# Designing a minibinder against an aspartyl protease

The binder covers a patch of an aspartyl protease made up of a short helix, the loop that follows it and parts of neighbouring strands. This surface mixes charged, polar and hydrophobic side chains. All structures and binding effects described here are computed rather than measured, and may be mistaken.

Target sequence: MGHTVVKVKVYNPSDGSKSLDLELLVDTGSTYTWIRNDRLMRLNISPIGRRKFRTIEGRIIEREIGEAVVECMGRRATTIVVFAEKNDSEVLGLHALEGLGLEVDPITRQLKEVEAILAL

Starting binder, 64 residues: SEALLDRLFALIGEADDWWTVLDRFRYRYGPFEAQPDERLERIYEEARRELEERRRAAAARAAQ

In silico complex, binder last:
């Protein structure tokens, strides 16, 4: 079983004139999307606060968070991004997938469009 | 150039207080994207020296 890597275009929500094309590992176990801080700095995305995260080893770390527009498979969503540091993984997280209306096909391990988005 | 900008932001991103470093350098030099490559190379070298010196100073304090 392999992991899922997808092409994503990332923009600053306040200024779409610049974008970056990235390949991100899809990780549905991560609530938020993690992108290296230098990439987000290039897009002029500023931190809006800090959050604490528990690593799989149980350690607590703290990172800056911001807002980015992500585009994947012709769909766009504004999502929270974590300013990843050099030893962190870069991943497309669950919040972004749900905003994009995408999910991982459990058989093919590829992204696919969600048949219907949940309503109240 | 894009390559020089990439290198500069990657360097700053390695600092423990990277957001503060970025803010201070932008205040001093203005937007990096508006700088010619000759100026970006100087900014990069200044940032590299400063970050190296800060790392040495921190290591020296930890050893006391």
């Amino acid at each position: 079983m392999g992991h899922t890597v997808v092409k994503v275009k990332v923009y600053n929500p306040s200024d779409g004139s610049k974008s970056l094309d990235l390949e991100l590992l899809v990780d549905t176990g991560s609530t938020y999307t993690w992108i290296r801080n230098d990439r987000l700095m290039r897009l002029n995305i500023s931190p809006i606060g800090r959050r604490k995260f528990r690593t799989i080893e149980g350690r607590i770390i703290e990172r800056e968070i911001g807002e980015a527009v992500v585009e994947c498979m012709g769909r766009r969503a504004t999502t929270i991004v974590v300013f990843a540091e050099k030893n962190d993984s870069e991943v497309l997280g669950l919040h972004a997938l749900e905003g994009l209306g995408l999910e991982v096909d459990p058989i093919t391990r590829q992204l696919k469009e969600v048949e219907a988005i949940l309503a109240l | 150039s894009e390559a020089l900008l990439d290198r500069l932001f990657a360097l700053i991103g390695e600092a423990d207080d990277w957001w503060t470093v970025l803010d201070r350098f932008r205040y001093r030099y203005g937007p990096f994207e508006a700088q010619p490559d000759e100026r970006l190379e100087r900014i990069y070298e200044e940032a590299r020296r400063e970050l190296e010196e800060r790392r040495r100073a921190a290591a020296a304090r930890a050893a006391q």

The binder's first helix lies against target Asn37, Asp38, Met41 and Arg42. Its second helix shares Asn37 and Met41 and extends to target Asn44, Ser46 and Pro47 in the loop and Glu64 and Phe83 in the strands. Each round edits the reference, meaning the best design so far, and is compared with it. Edits carry forward only when the variant becomes the reference.

## Round 1: F9N/W18V

Binder Phe9, in the first helix, rests against target Asp38, Met41 and Arg42. Binder Trp18, in the second, contacts target Asn37, Met41, Glu64 and Phe83. With asparagine and valine in their places, the design ranks far worse and has no reliable placement on the target. Lost aromatic packing is a likely cause, although the two edits cannot be separated here.

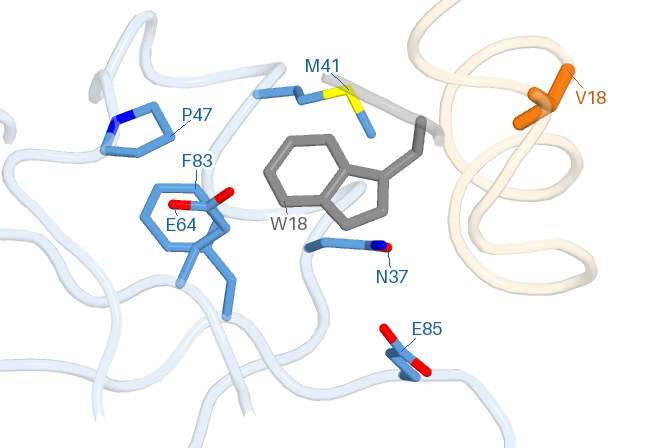
W18V, laid onto the earlier design's pose, with the old side chain gray, the new one orange and target residues, including Asn37, Met41, Glu64 and Phe83, blue. In every panel, a dashed line is a polar contact in that particular model; the text goes by what most predictions agree on, which may be fewer bonds.

## Round 2: F9D

Aspartate replaces binder Phe9, the ring that covers target Asp38, Met41 and Arg42. Predicted binding is much weaker, and no dependable pose emerges. A short carboxylate probably makes a poor cover for Met41 and may be repelled by Asp38.

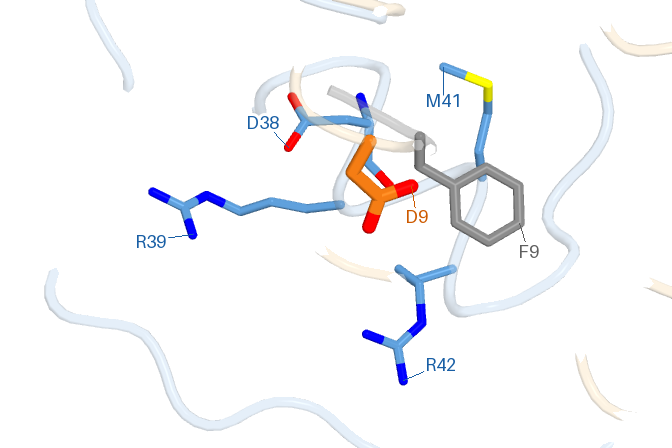
F9D, laid onto the earlier design's pose, beside target Asp38, Arg39, Met41 and Arg42.

## Round 3: W18T

Binder Trp18, which spans from target Asn37 and Met41 to Glu64 and Phe83, becomes threonine. The edit is predicted to destabilize the complex greatly. The binder's position becomes uncertain, plausibly because threonine is too small to bridge the target's helix and strands.

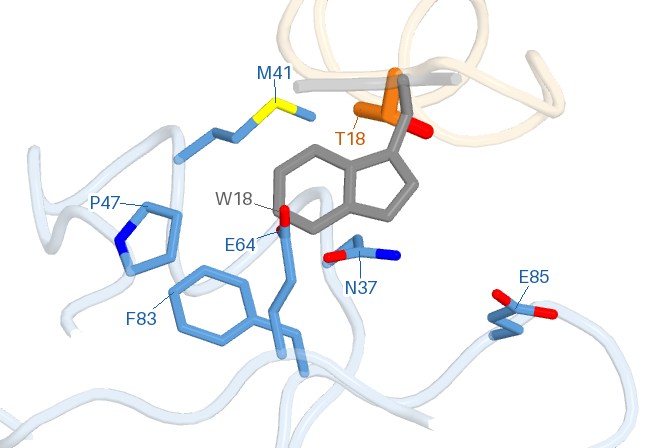
W18T among target Asn37, Met41, Glu64 and Phe83.

## Round 4: W18M

Methionine takes the place of binder Trp18 against the same four target residues. Predicted affinity falls sharply, again without a trustworthy pose. Hydrophobic character alone seems insufficient, perhaps because a flexible chain lacks the broad, rigid face of a ring.

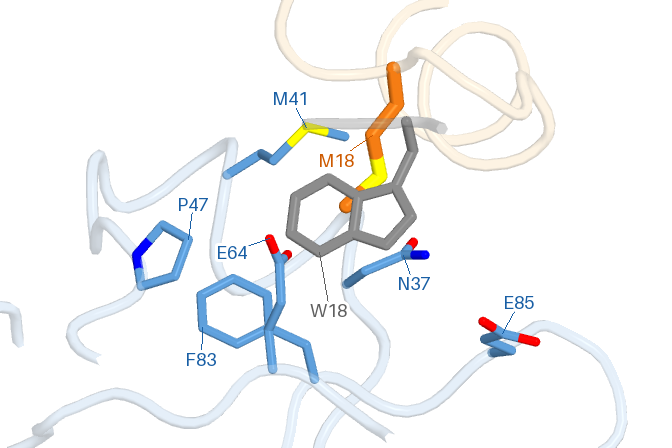
W18M with target Asn37, Met41, Glu64 and Phe83.

## Round 5: F9I

Binder Phe9, lying over target Asp38, Met41 and Arg42, changes to isoleucine. The variant is a poorer predicted binder. Isoleucine reaches all the same residues, so the difference may lie in shape, with a branched chain fitting less closely than a flat ring.

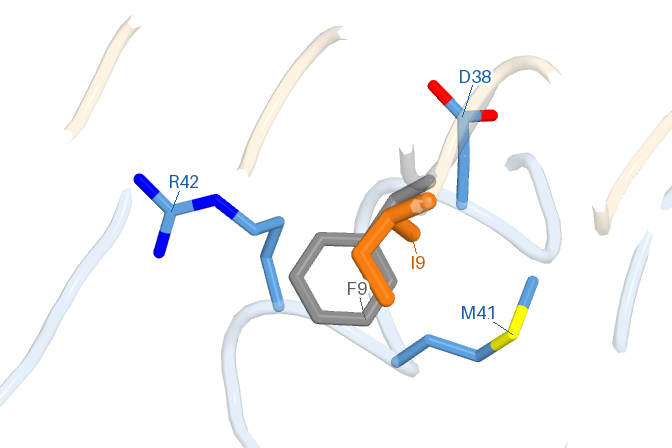
F9I beside target Asp38, Met41 and Arg42.

## Round 6: W19L

Leucine replaces binder Trp19, a second-helix residue that leans on target Ser46 and Pro47. Predicted binding is stronger, and this variant becomes the reference.

Leu19 keeps the contact with target Pro47 and exchanges Ser46 for Glu64, while binder Trp18 gains a hydrogen bond to target Glu85. The smaller side chain may let this part of the helix settle more favorably against the strands.

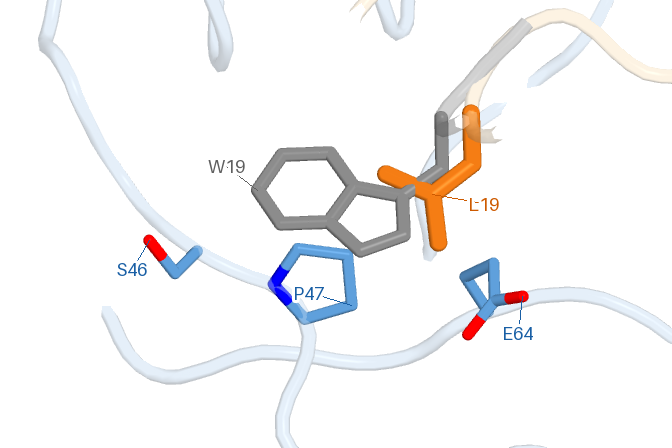
W19L with target Ser46, Pro47 and Glu64.

## Round 7: L22W

Binder Leu22, one helical turn farther on, touches target Met41 and now becomes tryptophan. The edit is predicted to stabilize the complex and joins W19L in the reference.

Trp22 retains target Met41 and extends to Asn44 and Ser46. Relative to the previous reference, binder Arg26 also gains hydrogen bonds to those two loop residues. The large indole ring probably fills space between the target's helix and loop that leucine leaves open.

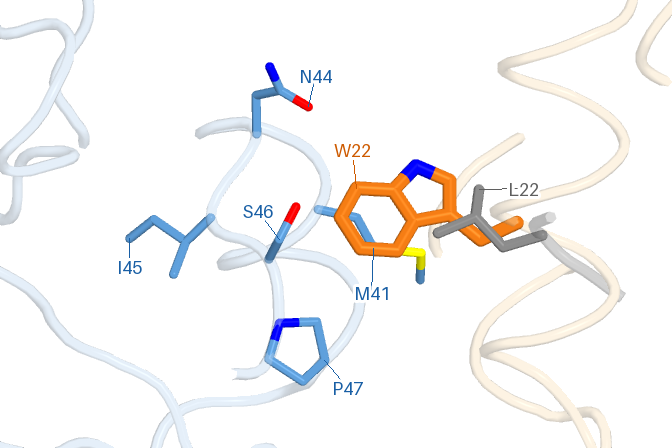
L22W beside target Met41 and the loop from Asn44 to Pro47.

## Round 8: R39Q/A47L

Binder Arg39 becomes glutamine and binder Ala47 becomes leucine. Both sit in the third helix, without persistent contact with the target. The design ranks better, and both edits enter the reference.

Neither new side chain engages the target consistently, so contacts do not explain the gain. An effect on the binder's own fold is possible, but it cannot be assigned to either edit.

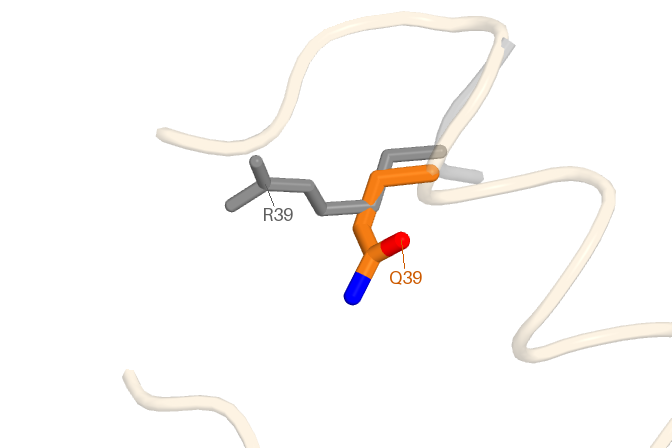
R39Q in the binder, with no target residue near enough to be drawn.

## Round 9: W22V

Valine replaces binder Trp22, which lies across target Met41, Asn44 and Ser46. Predicted affinity falls. Val22 touches only Met41, as leucine does at this position, which supports the idea that reaching the loop gives tryptophan its advantage.

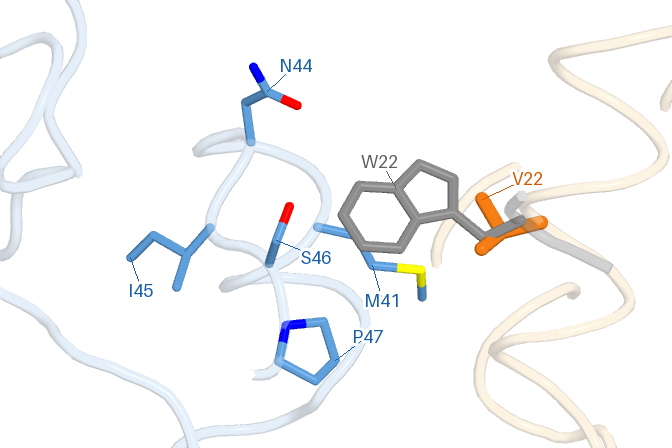
W22V near target Met41, Asn44 and Ser46.

## Round 10: A10W/W18V

Binder Ala10, which grazes target Asp38 from the first helix, becomes tryptophan. Binder Trp18, bridging the target's helix and strands and hydrogen-bonded to its Glu85, becomes valine. The result is a much poorer predicted binder, with no well-defined pose. Earlier rounds suggest that losing Trp18 could suffice, though the effect of A10W is not isolated.

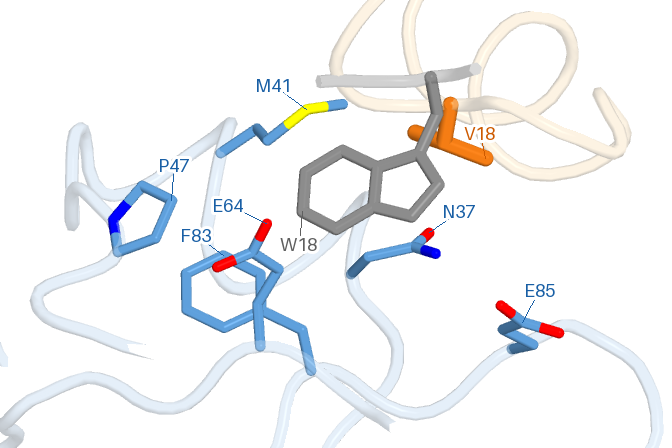
W18V among target Asn37, Met41, Glu64, Phe83 and Glu85.

## Round 11: W18F

Phenylalanine replaces binder Trp18, which contacts target Asn37, Met41, Glu64 and Phe83 and hydrogen-bonds to Glu85. The design ranks worse. Phe18 keeps the packing partners but has no ring NH to donate the hydrogen bond. An aromatic ring appears to do part of the job, while the indole adds area and a polar contact.

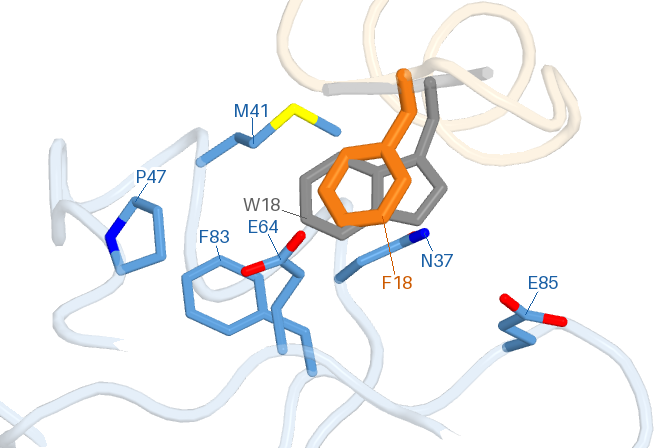
W18F with target Asn37, Met41, Glu64, Phe83 and Glu85.

## Round 12: W18S

Binder Trp18, with that same set of target partners, changes to serine. Predicted binding is far weaker.

Ser18 hydrogen-bonds to target Asn37 but loses the ring's contacts, and binder Leu19 now meets target Met41 and Phe83. Binder Phe9 loses target Asp38, and binder Gly13 loses its backbone hydrogen bond to Asn37. Removing the ring seems to shift the interface along both helices.

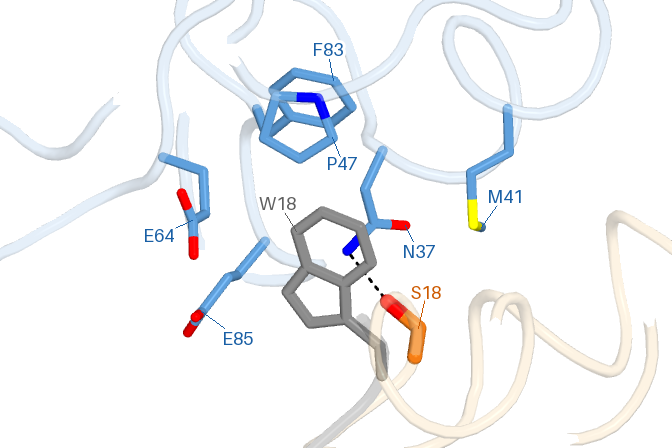
W18S beside target Asn37, Met41, Glu64 and Phe83.

## Round 13: E2D

Binder Glu2, near the start of the first helix, forms a salt bridge with target Arg42 and is shortened to aspartate. Predicted affinity is about the same, and the reference keeps Glu2. Asp2 preserves the bridge, suggesting that charge matters more than length here.

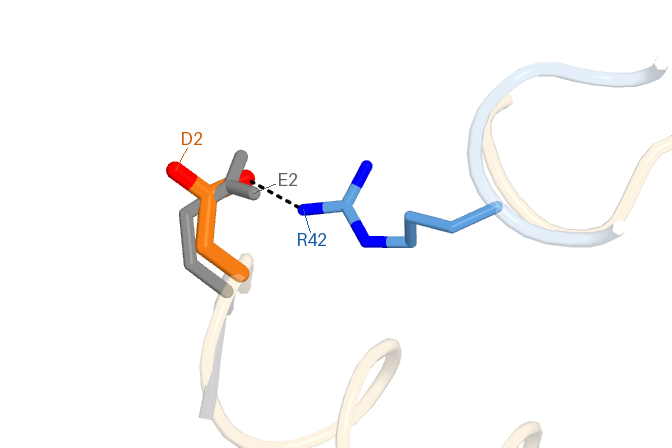
E2D next to target Arg42.

## Round 14: E33H

Histidine replaces binder Glu33, a loop residue that forms a salt bridge with target Lys18. The edit is predicted to destabilize the complex.

His33 instead lies against target Arg42 and hydrogen-bonds to its backbone, while binder Leu5 loses contact with that arginine. The new interactions apparently do not make up for the lost charge pair.

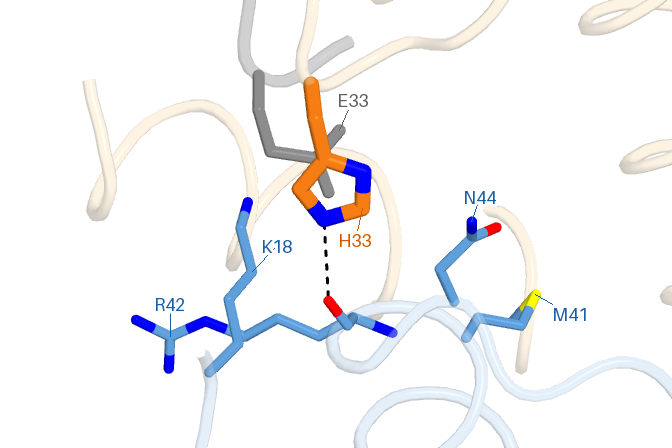
E33H with target Lys18, Met41, Arg42 and Asn44.

## Round 15: D6L/F9I

Binder Asp6, salt-bridged to target Arg42 from the first helix, becomes leucine. Binder Phe9, over target Asp38, Met41 and Arg42, becomes isoleucine. Predicted affinity falls steeply.

Ile9 keeps those partners, and Leu6 touches Arg42 without pairing with its charge. F9I alone costs less in round 5, so the lost bridge probably adds to the penalty, although that comparison involves an earlier reference.

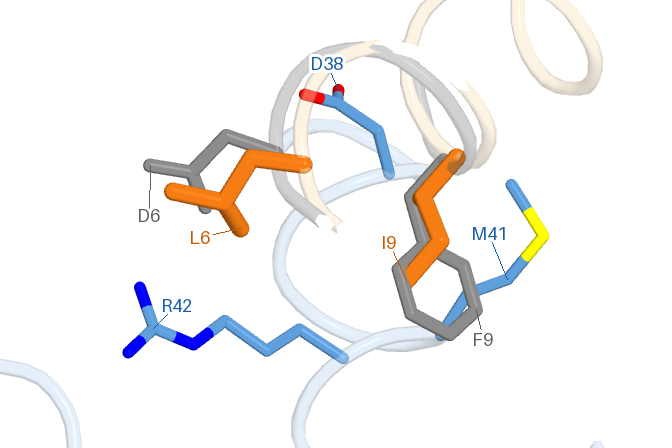
D6L/F9I beside target Asp38, Met41 and Arg42.

## Round 16: D6E

Binder Asp6, paired with target Arg42, is lengthened to glutamate. The design ranks about level with the reference, which retains Asp6.

Glu6 keeps the salt bridge and also lies along Arg42, while binder Leu5 loses its contact there. These packing changes may offset each other, and either acid seems to serve.

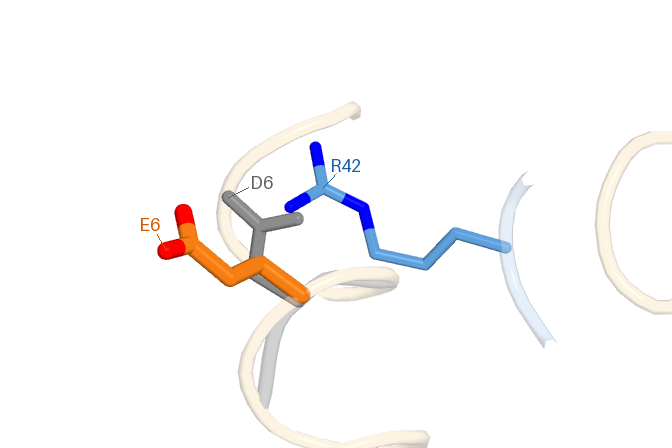
D6E next to target Arg42.

## Round 17: A10F/I12Y

In the first helix, binder Ala10 only brushes target Asp38, and binder Ile12 rests on target Met41. They become phenylalanine and tyrosine, respectively. The variant ranks far worse.

Phe10 reaches target Arg36, Tyr12 keeps Met41, and binder Glu14 gains contact with target Lys86, but binder Phe9 loses Asp38. The added bulk may push the helix out of its favored position, though neither edit can be singled out.

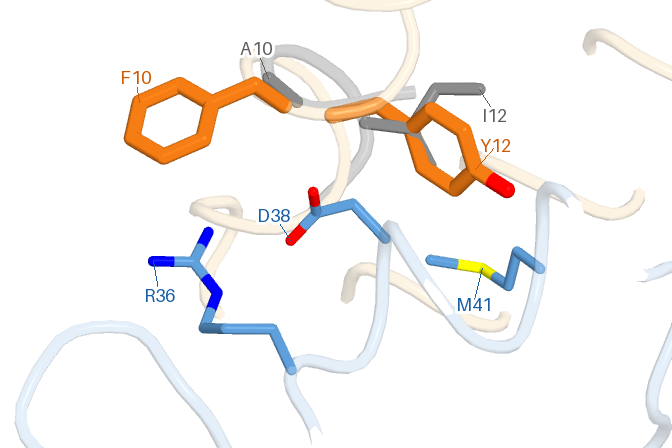
A10F/I12Y with target Arg36, Asp38 and Met41.

## Round 18: L5R/A10P

Arginine replaces binder Leu5, which sits against target Arg42, and proline replaces binder Ala10, at the edge of target Asp38. Predicted binding is much weaker.

Arg5 brings a positive charge close to target Lys18, while Pro10 still makes only glancing contact with Asp38. Charge repulsion and proline's tendency to disrupt helices are both plausible causes, and this round cannot separate them.

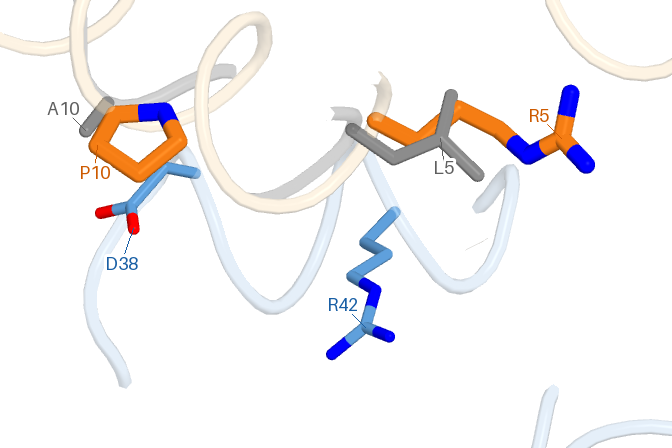
L5R/A10P near target Asp38 and Arg42.

## Round 19: L5W

Binder Leu5, touching target Arg42 from the first helix, is enlarged to tryptophan. The variant is a poorer predicted binder. Trp5 still contacts Arg42 and gains no new partner, so the contacts leave the decline unexplained.

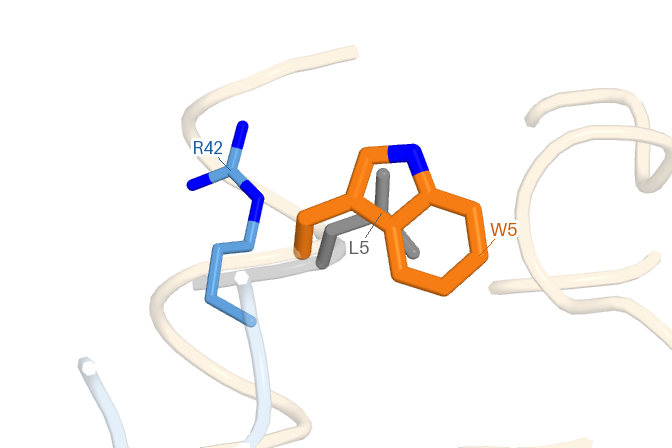
L5W beside target Arg42.

## The final design and what the target favors

The best design is the reference from round 8, carrying W19L/L22W/R39Q/A47L. It ranks far better than the starting binder, and its interface is predicted with confidence.

Final sequence: SEALLDRLFALIGEADDWLTVWDRFRYRYGPFEAQPDEQLERIYEELRRELEERRRAAAARAAQ

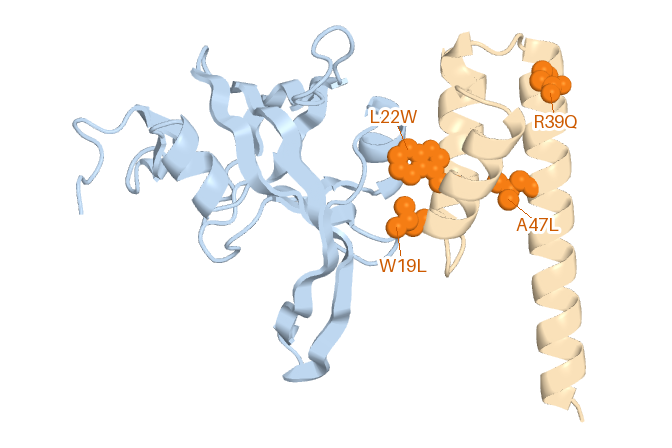
The whole final complex, with the target pale blue, the binder pale orange and the side chains that differ from the start shown as orange spheres.

The predictions favor aromatic side chains at binder positions 9, 18 and 22, gathered around target Met41. Tryptophan is preferred at 18, where it bridges the target's helix and strands and donates a hydrogen bond to its Glu85. Phenylalanine at 9 covers the target helix, and tryptophan at 22 reaches target Asn44 and Ser46. At binder position 19, leucine is favored over the larger tryptophan. Binder Gln39 and Leu47 are favored as a pair, for reasons the interface does not reveal.

Around this core, the predictions favor acidic binder residues facing the target's positive charges: aspartate or glutamate at positions 2 and 6 for target Arg42, and glutamate at 33 for target Lys18. The best design also keeps binder Leu5, Ala10 and Ile12, along with hydrogen bonds from binder Gly13 to target Asn37 and from binder Arg26 to target Asn44.

The predictions argue most strongly against a nonaromatic residue at binder position 18 or aspartate at 9. They also disfavor isoleucine at 9, valine at 22, histidine at 33 and tryptophan at 5. Added bulk at 10 and 12, arginine at 5, proline at 10 and loss of the acid at 6 all call for caution, though the evidence against them comes only from paired edits.